Biochemist: The target is an L,D-TPase catalytic domain-containing protein from Candidatus Peregrinibacteria.

Target sequence: MSISVPTSIRQDFQDWRPQRGDIFYVDTQVNRGFLIHESGDFTSFPLATGQRRFVSYIGLYYNAATPVGTWTVKSIHTQGDRVTYGKRGTFLRLYRDGEEWSHYGIHEHLYGNEMLASDQRYRSMGCIIVSREILDTLMATYELNGEELQVVTSYGLDDTLFAARDQEEEEHDVVASSV

Starting minibinder: MKKLTKEELKELAKAFGLEDGSEKSEQMLKLLVFIIQFANVTVEEFIEKMKKSETFQKNVKKFL

Here is the predicted structure of the unmutated complex.
């Protein structure tokens, strides 16, 4: 009798080893992350992204959906808010197109387990929230790649009308939950 | 970004058991297209290589 493997246990992630050239791909339509080797091998895991609605947060009114795009993590910071960014405060900052500083980042959360267990995982105010184990792996990947981590965010394959509208709106109104 | 032909998409879906039209199969097919474009390889090269990778095939099954 074979035992069914739950989605959360499908993390053969314990066997995943960072390699030079790895890329982090985030599909915000289903809120799953993928780490991908240049070989094509990959691993996947749930994550949380921004709420896909307008929110009022830190004195700003903006659409909290995590933007689609091409990014590089080029710096790591320690944030003071240890609820939002987790007990370590670790924040991996996203730079749009590898150059432009942004308010968006990748981090854990004090209540991350509950967020990652939620239905659709649209739970942040814009940033990408991952488990500690994933964050540590992303940091190792960053270090292995010369203090850079390549990140791609997308909304799905064939929802072009909604993805195009979300992408255009979010690109002109860049507001994040970070800092 | 190079687009795969309809025949190439069908071949890719057949090779990895993604033909059932389910949401999960379509999302996996999207990921595979992304990987092929990122690696800048042909669909034939990708299928030949990844059919030899037990890790890759296990991870596809786990996603589905």
């Amino acid at each position: 009798m074979s035992i069914s493997v739950p989605t959360s246990i499908r993390q053969d992630f314990q066997d995943w080893r960072p390699q030079r050239g790895d890329i982090f791909y985030v599909d915000t339509q289903v809120n799953r992350g993928f780490l991908i080797h240049e070989s094509g091998d990959f691993t996947s895991f749930p994550l949380a992204t921004g709420q896909r609605r307008f929110v009022s947060y830190i004195g700003l009114y903006y659409n909290a959906a995590t933007p689609v795009g091409t990014w590089t993590v080029k710096s790591i910071h320690t944030q003071g808010d240890r609820v939002t960014y987790g007990k370590r405060g670790t924040f991996l900052r996203l730079y749009r197109d590898g150059e432009e500083w942004s308010h968006y980042g990748i981090h854990e959360h004090l209540y991350g387990n509950e967020m990652l267990a939620s239905d659709q995982r649209y739970r942040s105010m814009g940033c990408i929230i991952v488990s500690r184990e994933i964050l540590d792996t992303l940091m190792a990947t960053y270090e292995l790649n010369g203090e850079e981590l390549q990140v791609v965010t997308s909304y799905g394959l064939d929802d072009t009308l909604f993805a195009a509208r979300d992408q255009e709106e979010e690109e002109h109104d860049v507001v994040a939950s970070s800092v | 970004m190079k687009k795969l032909t309809k025949e190439e998409l069908k071949e890719l879906a057949k090779a990895f058991g993604l033909e059932d039209g389910s949401e999960k199969s379509e999302q996996m097919l999207k990921l595979l297209v992304f990987i092929i474009q990122f690696a800048n390889v042909t669909v034939e090269e990708f299928i030949e290589k990844m059919k030899k990778s037990e890790t890759f095939q296990k991870n596809v099954k786990k996603f589905l």

Structural biologist: All structures and binding effects here are computed, with nothing measured experimentally.

Biochemist: What happens with threonine in place of the binder's Gln27?

Structural biologist: Computed binding goes up sharply. The starting binder has no reliable placement, whereas this variant docks with Thr27, in its second helix, against target Phe34. A compact side chain may fit there better than long, polar glutamine. This becomes the working design.

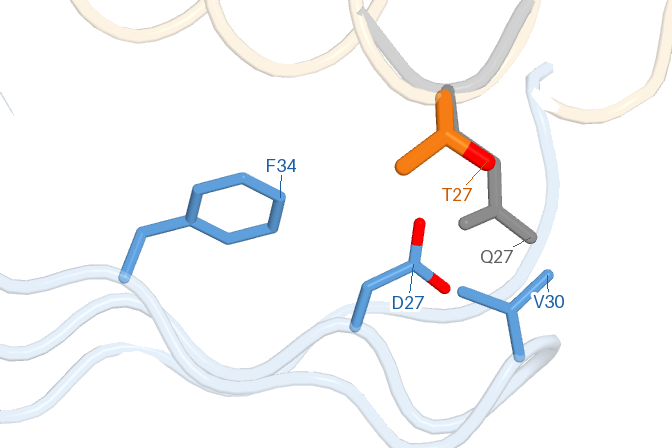
Threonine (orange) in place of Gln27 (gray, overlaid on the new pose), with target Asp27, Val30 and Phe34 (blue). Each close-up shows one of several predicted models, with close polar atoms joined by dashes; the text follows the consensus of the predictions, so the two can differ.

Biochemist: Next, leucine in place of Gln37 and methionine in place of Asn59?

Structural biologist: The modelled interface deteriorates badly, leaving no dependable pose. Gln37 has no stable contact, but Asn59, in the fourth helix, touches target Phe42 and hydrogen-bonds to its backbone. Methionine's side chain cannot replace that bond, a plausible cause, though either swap could be responsible.

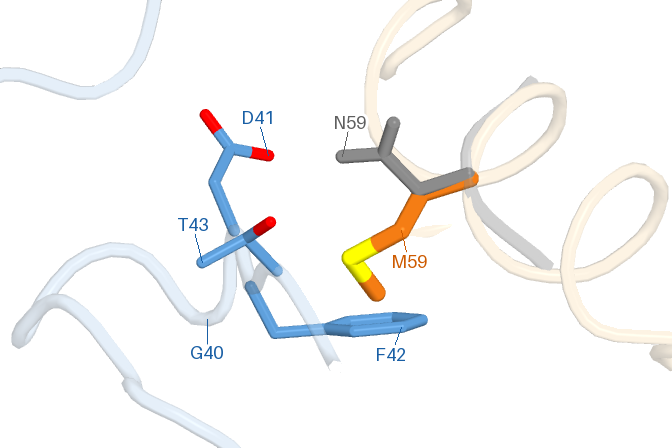
Methionine in place of Asn59, overlaid on the earlier pose, with target Asp41 and Phe42.

Biochemist: And tryptophan in place of binder Phe34, with valine in place of Phe63?

Structural biologist: That falls far behind in the prediction, and the docking becomes uncertain. Binder Phe34 normally nestles among target Ile23, Tyr25, Ile36 and Val152, while Phe63 lies against target Arg32, Phe34 and Ser44. Enlarging one and shrinking the other may spoil both fits.

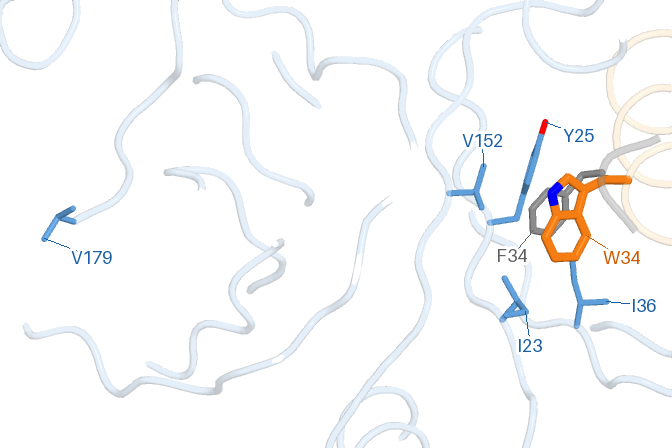
Tryptophan in place of binder Phe34, with target Ile23, Tyr25, Ile36 and Val152.

Biochemist: What about isoleucine in place of Leu31?

Structural biologist: The predicted effect is strongly negative, with no trustworthy pose. Leu31 reaches from the second helix to Tyr25, Phe34, Ile36 and Phe42 on the target's strands. Isoleucine is equally greasy but branches nearer the backbone, so shape probably matters.

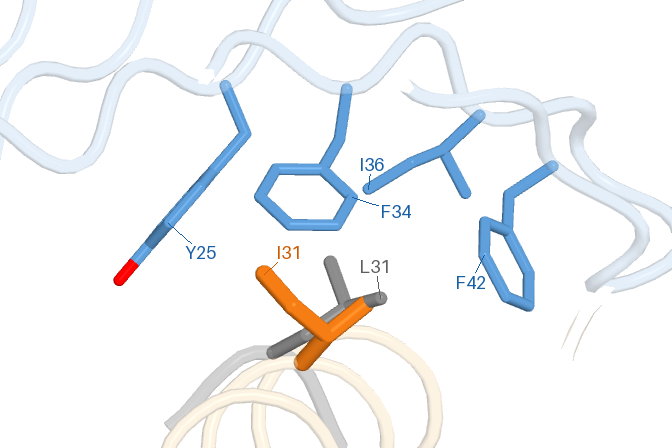
Isoleucine in place of Leu31, with target Tyr25, Phe34, Ile36 and Phe42.

Biochemist: Valine in place of both Thr27 and Leu31?

Structural biologist: Computed binding drops steeply. Val27 keeps target Phe34 and adds Val30, but the shorter Val31 misses target Ile36 and Phe42. The binder moves, and its Lys30 loses a salt bridge to target Asp27. The swaps' shares cannot be separated.

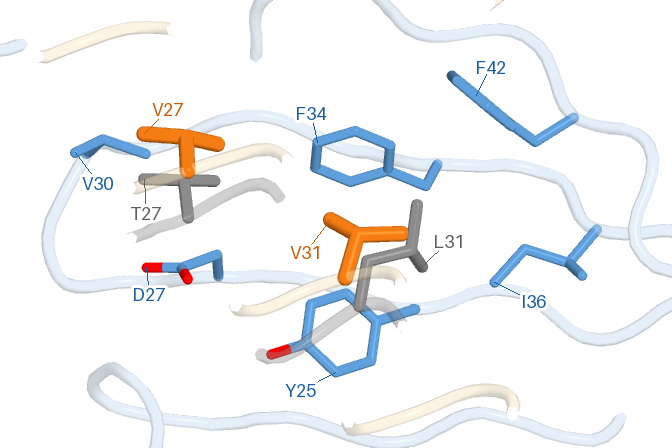
Valine in place of Thr27 and Leu31, with target Val30, Phe34, Ile36 and Phe42.

Biochemist: How does glutamine in place of Phe56 fare?

Structural biologist: It comes out far behind in the prediction. Phe56, in the fourth helix, covers target Gly40 and Phe42. Glutamine touches target Asp41 and Phe42 and hydrogen-bonds to the latter's backbone, but leaves Gly40 as the pose changes. A polar bond apparently cannot substitute for the ring.

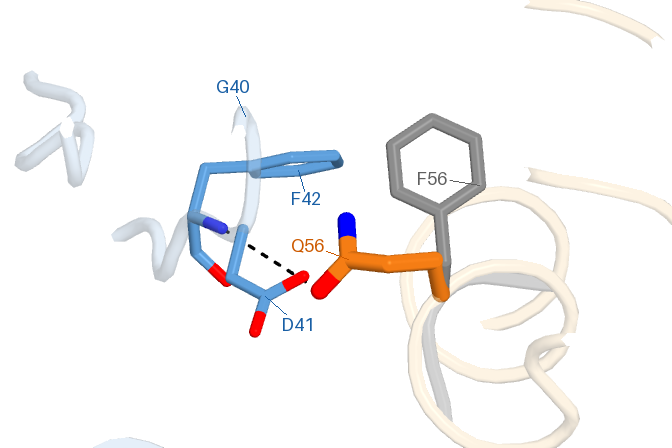
Glutamine in place of Phe56, with the old binder overlaid on the new pose, beside target Gly40, Asp41 and Phe42.

Biochemist: Tryptophan in place of Phe63?

Structural biologist: Computed binding goes down. The larger ring still meets target Arg32 and Phe34 but loses Ser44, suggesting that extra bulk sits less comfortably.

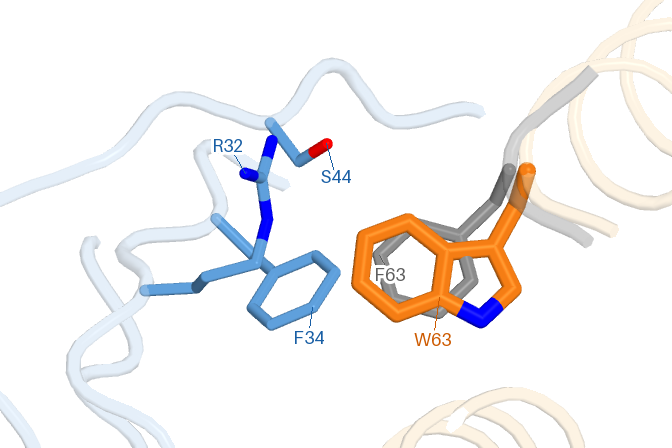
Tryptophan in place of Phe63, with target Arg32, Phe34 and Ser44.

Biochemist: And leucine in place of Glu23?

Structural biologist: The predicted effect is negative. Glu23, in the second helix, rests on target loop residue Val30. Leucine keeps that and adds Gln29, while binder Lys30 gains a hydrogen bond to the backbone of target Gly156. These gains leave the decline unexplained.

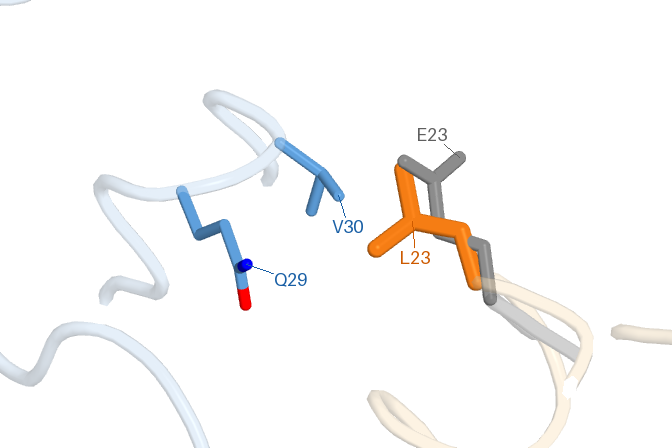
Leucine in place of Glu23, with target Gln29 and Val30.

Biochemist: Suppose we put histidine in place of Lys62 and tryptophan in place of Phe63?

Structural biologist: The modelled interface deteriorates greatly. Lys62's salt bridge with target Asp12 gives way to a hydrogen bond from the mostly neutral histidine. Trp63 retains phenylalanine's partners this time, but the binder shifts and its Met50 leaves target Gly40. Tryptophan alone costs less, so the lost charge pairing may add to the damage.

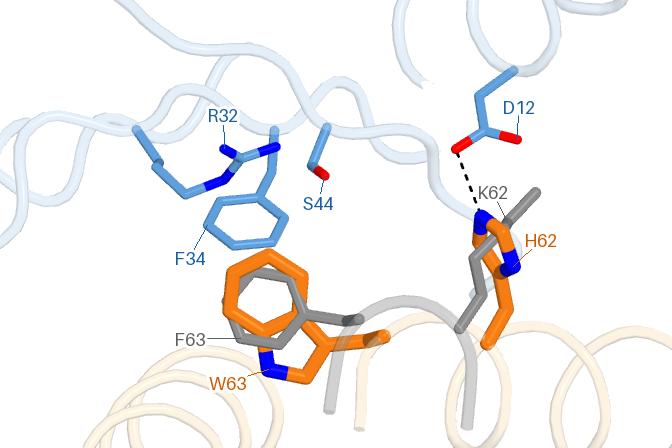
Histidine in place of Lys62 and tryptophan in place of Phe63, with target Asp12, Arg32, Phe34 and Ser44.

Biochemist: What does leucine in place of Phe56 do?

Structural biologist: Computed binding falls a long way. Leucine holds target Phe42 but not Gly40, and the binder repositions, making new contacts elsewhere. Since glutamine also misses Gly40, a broad, flat ring seems best for covering this exposed backbone.

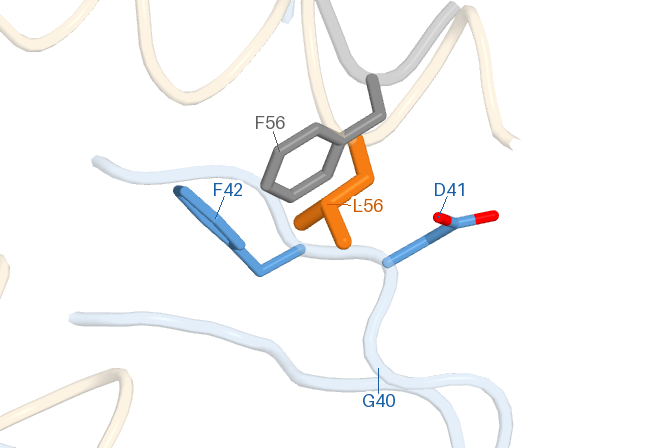
Leucine in place of Phe56, with target Gly40, Asp41 and Phe42.

Biochemist: Serine in place of Thr27, together with isoleucine in place of Leu31?

Structural biologist: The predicted effect is large and negative. Lacking threonine's methyl, Ser27 loses target Phe34 and only grazes Val30, while Ile31 misses target Ile36 and Phe42. Isoleucine is damaging alone, so serine's contribution is unclear.

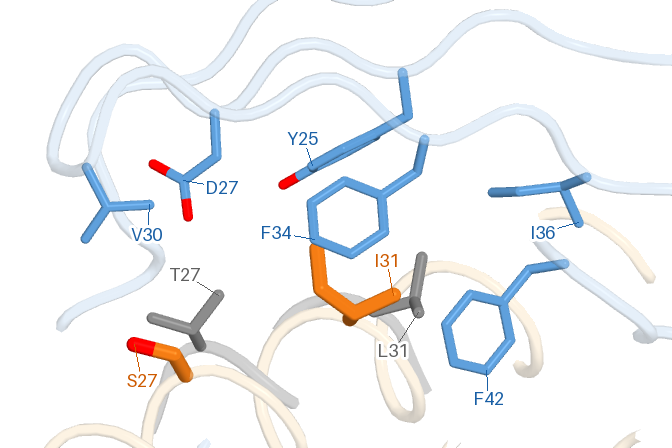
Serine in place of Thr27 and isoleucine in place of Leu31, with target Val30, Phe34, Ile36 and Phe42.

Biochemist: Phenylalanine in place of Glu26 and tyrosine in place of Met50?

Structural biologist: The pair lands far behind in the prediction. Glu26 just brushes target Leu157, whereas Phe26 finds target Phe162. Tyr50, in the third helix, gives up methionine's contact with target Gly40. The binder shifts, pulling its Glu23, Thr27 and Met28 off their partners, which may outweigh the new packing.

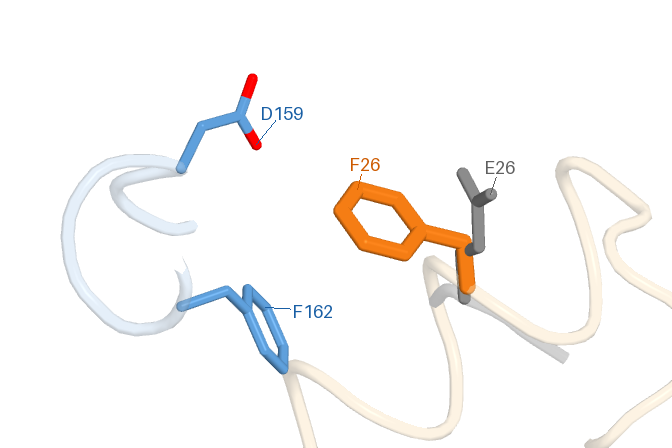
Phenylalanine in place of Glu26, with the old binder overlaid on the new pose, beside target Asp159 and Phe162.

Biochemist: What about tyrosine in place of binder Phe34?

Structural biologist: Computed binding goes down heavily. Both rings touch target Ile23, Tyr25, Ile36 and Val152, so the contacts do not explain it. Perhaps burying a hydroxyl in this largely nonpolar pocket is costly.

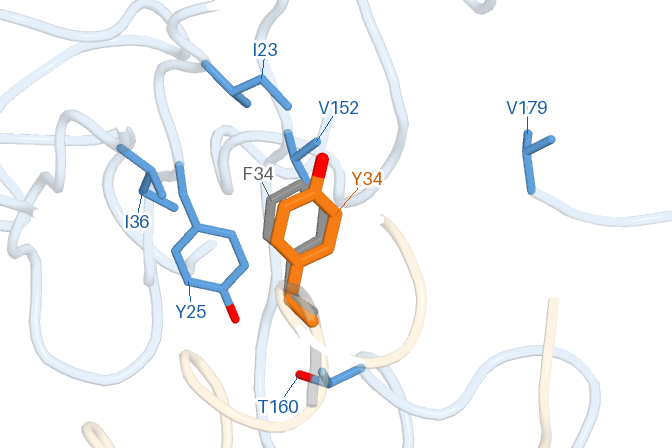
Tyrosine in place of binder Phe34, with target Ile23, Tyr25, Ile36 and Val152.

Biochemist: Alanine in place of Phe63?

Structural biologist: The modelled interface deteriorates severely. Alanine makes no lasting contact where the ring meets target Arg32, Phe34 and Ser44, and the pose moves. Considering tryptophan too, phenylalanine appears to be the size that fits.

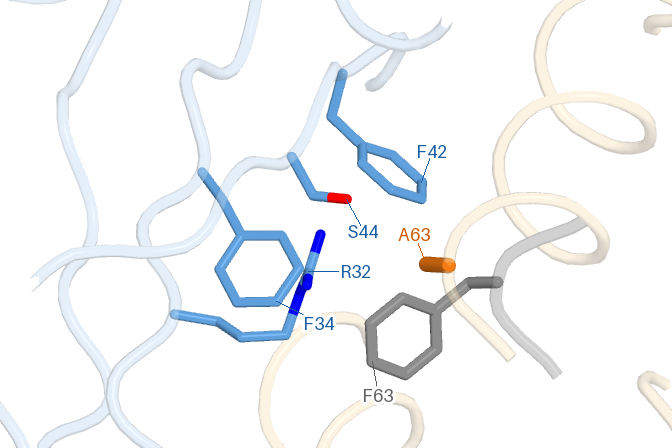
Alanine in place of Phe63, with target Arg32, Phe34 and Ser44.

Biochemist: And serine in place of Thr55?

Structural biologist: Computed binding goes up. Thr55, in the fourth helix, simply leans on target Asp41, whereas serine hydrogen-bonds to it. Shedding the methyl may let the hydroxyl turn toward the aspartate. Ser55 joins Thr27 in the working design.

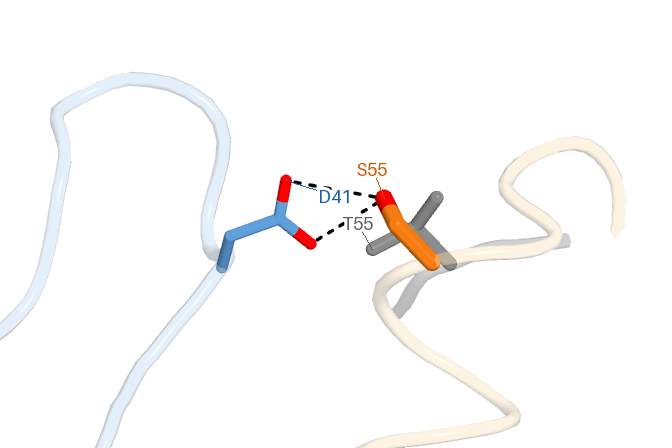
Serine in place of Thr55, with target Asp41.

Biochemist: Lysine in place of Glu11?

Structural biologist: The prediction is essentially unchanged. Neither side chain at this first-helix position engages the target consistently, which probably makes the charge reversal unimportant. The working design keeps Glu11.

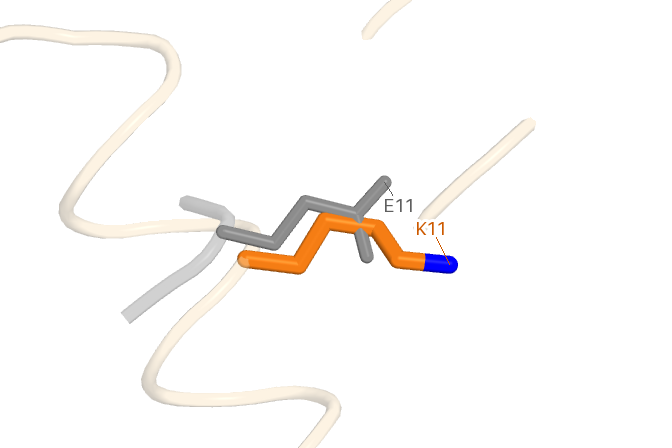
Lysine in place of Glu11, with no target residue near enough to show.

Biochemist: Leucine in place of Met28, plus isoleucine in place of Leu31?

Structural biologist: This variant finishes far behind in the prediction. Leu28 preserves methionine's contact with target Phe42, but Ile31 again misses target Ile36 and Phe42, and the binder shifts. Isoleucine is the likelier cause, given its effect alone.

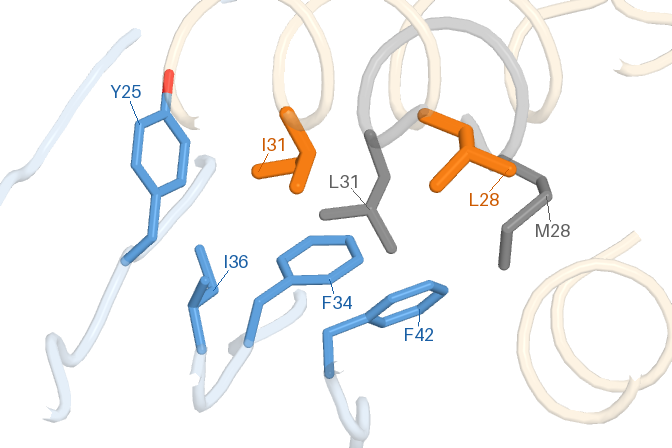
Leucine in place of Met28 and isoleucine in place of Leu31, with target Tyr25, Phe34, Ile36 and Phe42.

Biochemist: Methionine in place of Leu32 and aspartate in place of Asn59?

Structural biologist: The modelled interface improves. Neither residue at binder position 32 makes a steady contact. Asp59 keeps asparagine's packing and backbone hydrogen bond with target Phe42, yet brings a negative charge near target Asp41, normally a drawback. The contacts do not account for the gain, and neither swap can claim it alone. Both enter the working design.

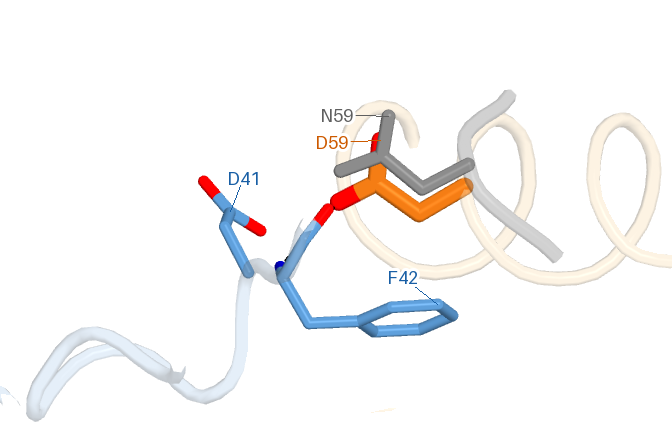
Aspartate in place of Asn59, with target Asp41 and Phe42.

Biochemist: Which design is best overall?

Structural biologist: That one, carrying Thr27, Met32, Ser55 and Asp59. It is far ahead of the start in predicted binding, with a confidently modelled interface.

Final sequence: MKKLTKEELKELAKAFGLEDGSEKSETMLKLMVFIIQFANVTVEEFIEKMKKSESFQKDVKKFL

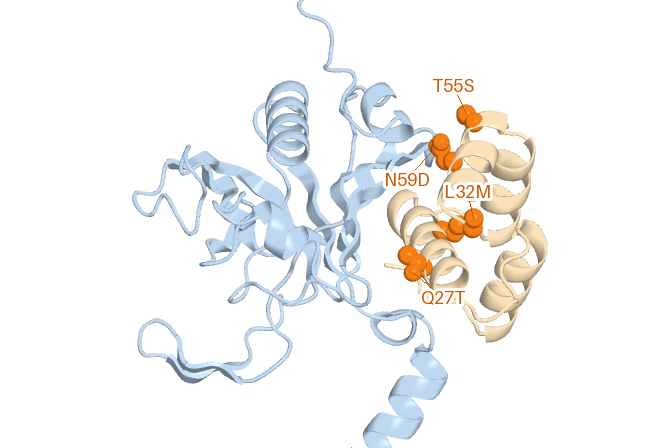
The final complex, with the target pale blue, the binder pale orange and side chains differing from the start as orange spheres.

Biochemist: So what does this target want from a binder?

Structural biologist: The predictions favor closely fitted nonpolar side chains over its strands. On the binder's second helix, that means Leu31 spanning target Tyr25, Phe34, Ile36 and Phe42, and Phe34 in the pocket by target Ile23 and Val152, with compact Thr27 alongside. On the fourth helix, Phe56 covers target Gly40 and Phe42, and Phe63 meets target Arg32, Phe34 and Ser44.

Around that core, the favored design pairs binder Lys30 with target Asp27, Lys62 with target Asp12 and Ser55 with target Asp41, and keeps a short polar residue at 59 for the backbone of target Phe42. The predictions argue against branching near the backbone at binder position 31, a hydroxyl at 34, losing the ring at 56, resizing it at 63 and putting leucine at 23. Extra contacts alone are no guarantee of better computed binding.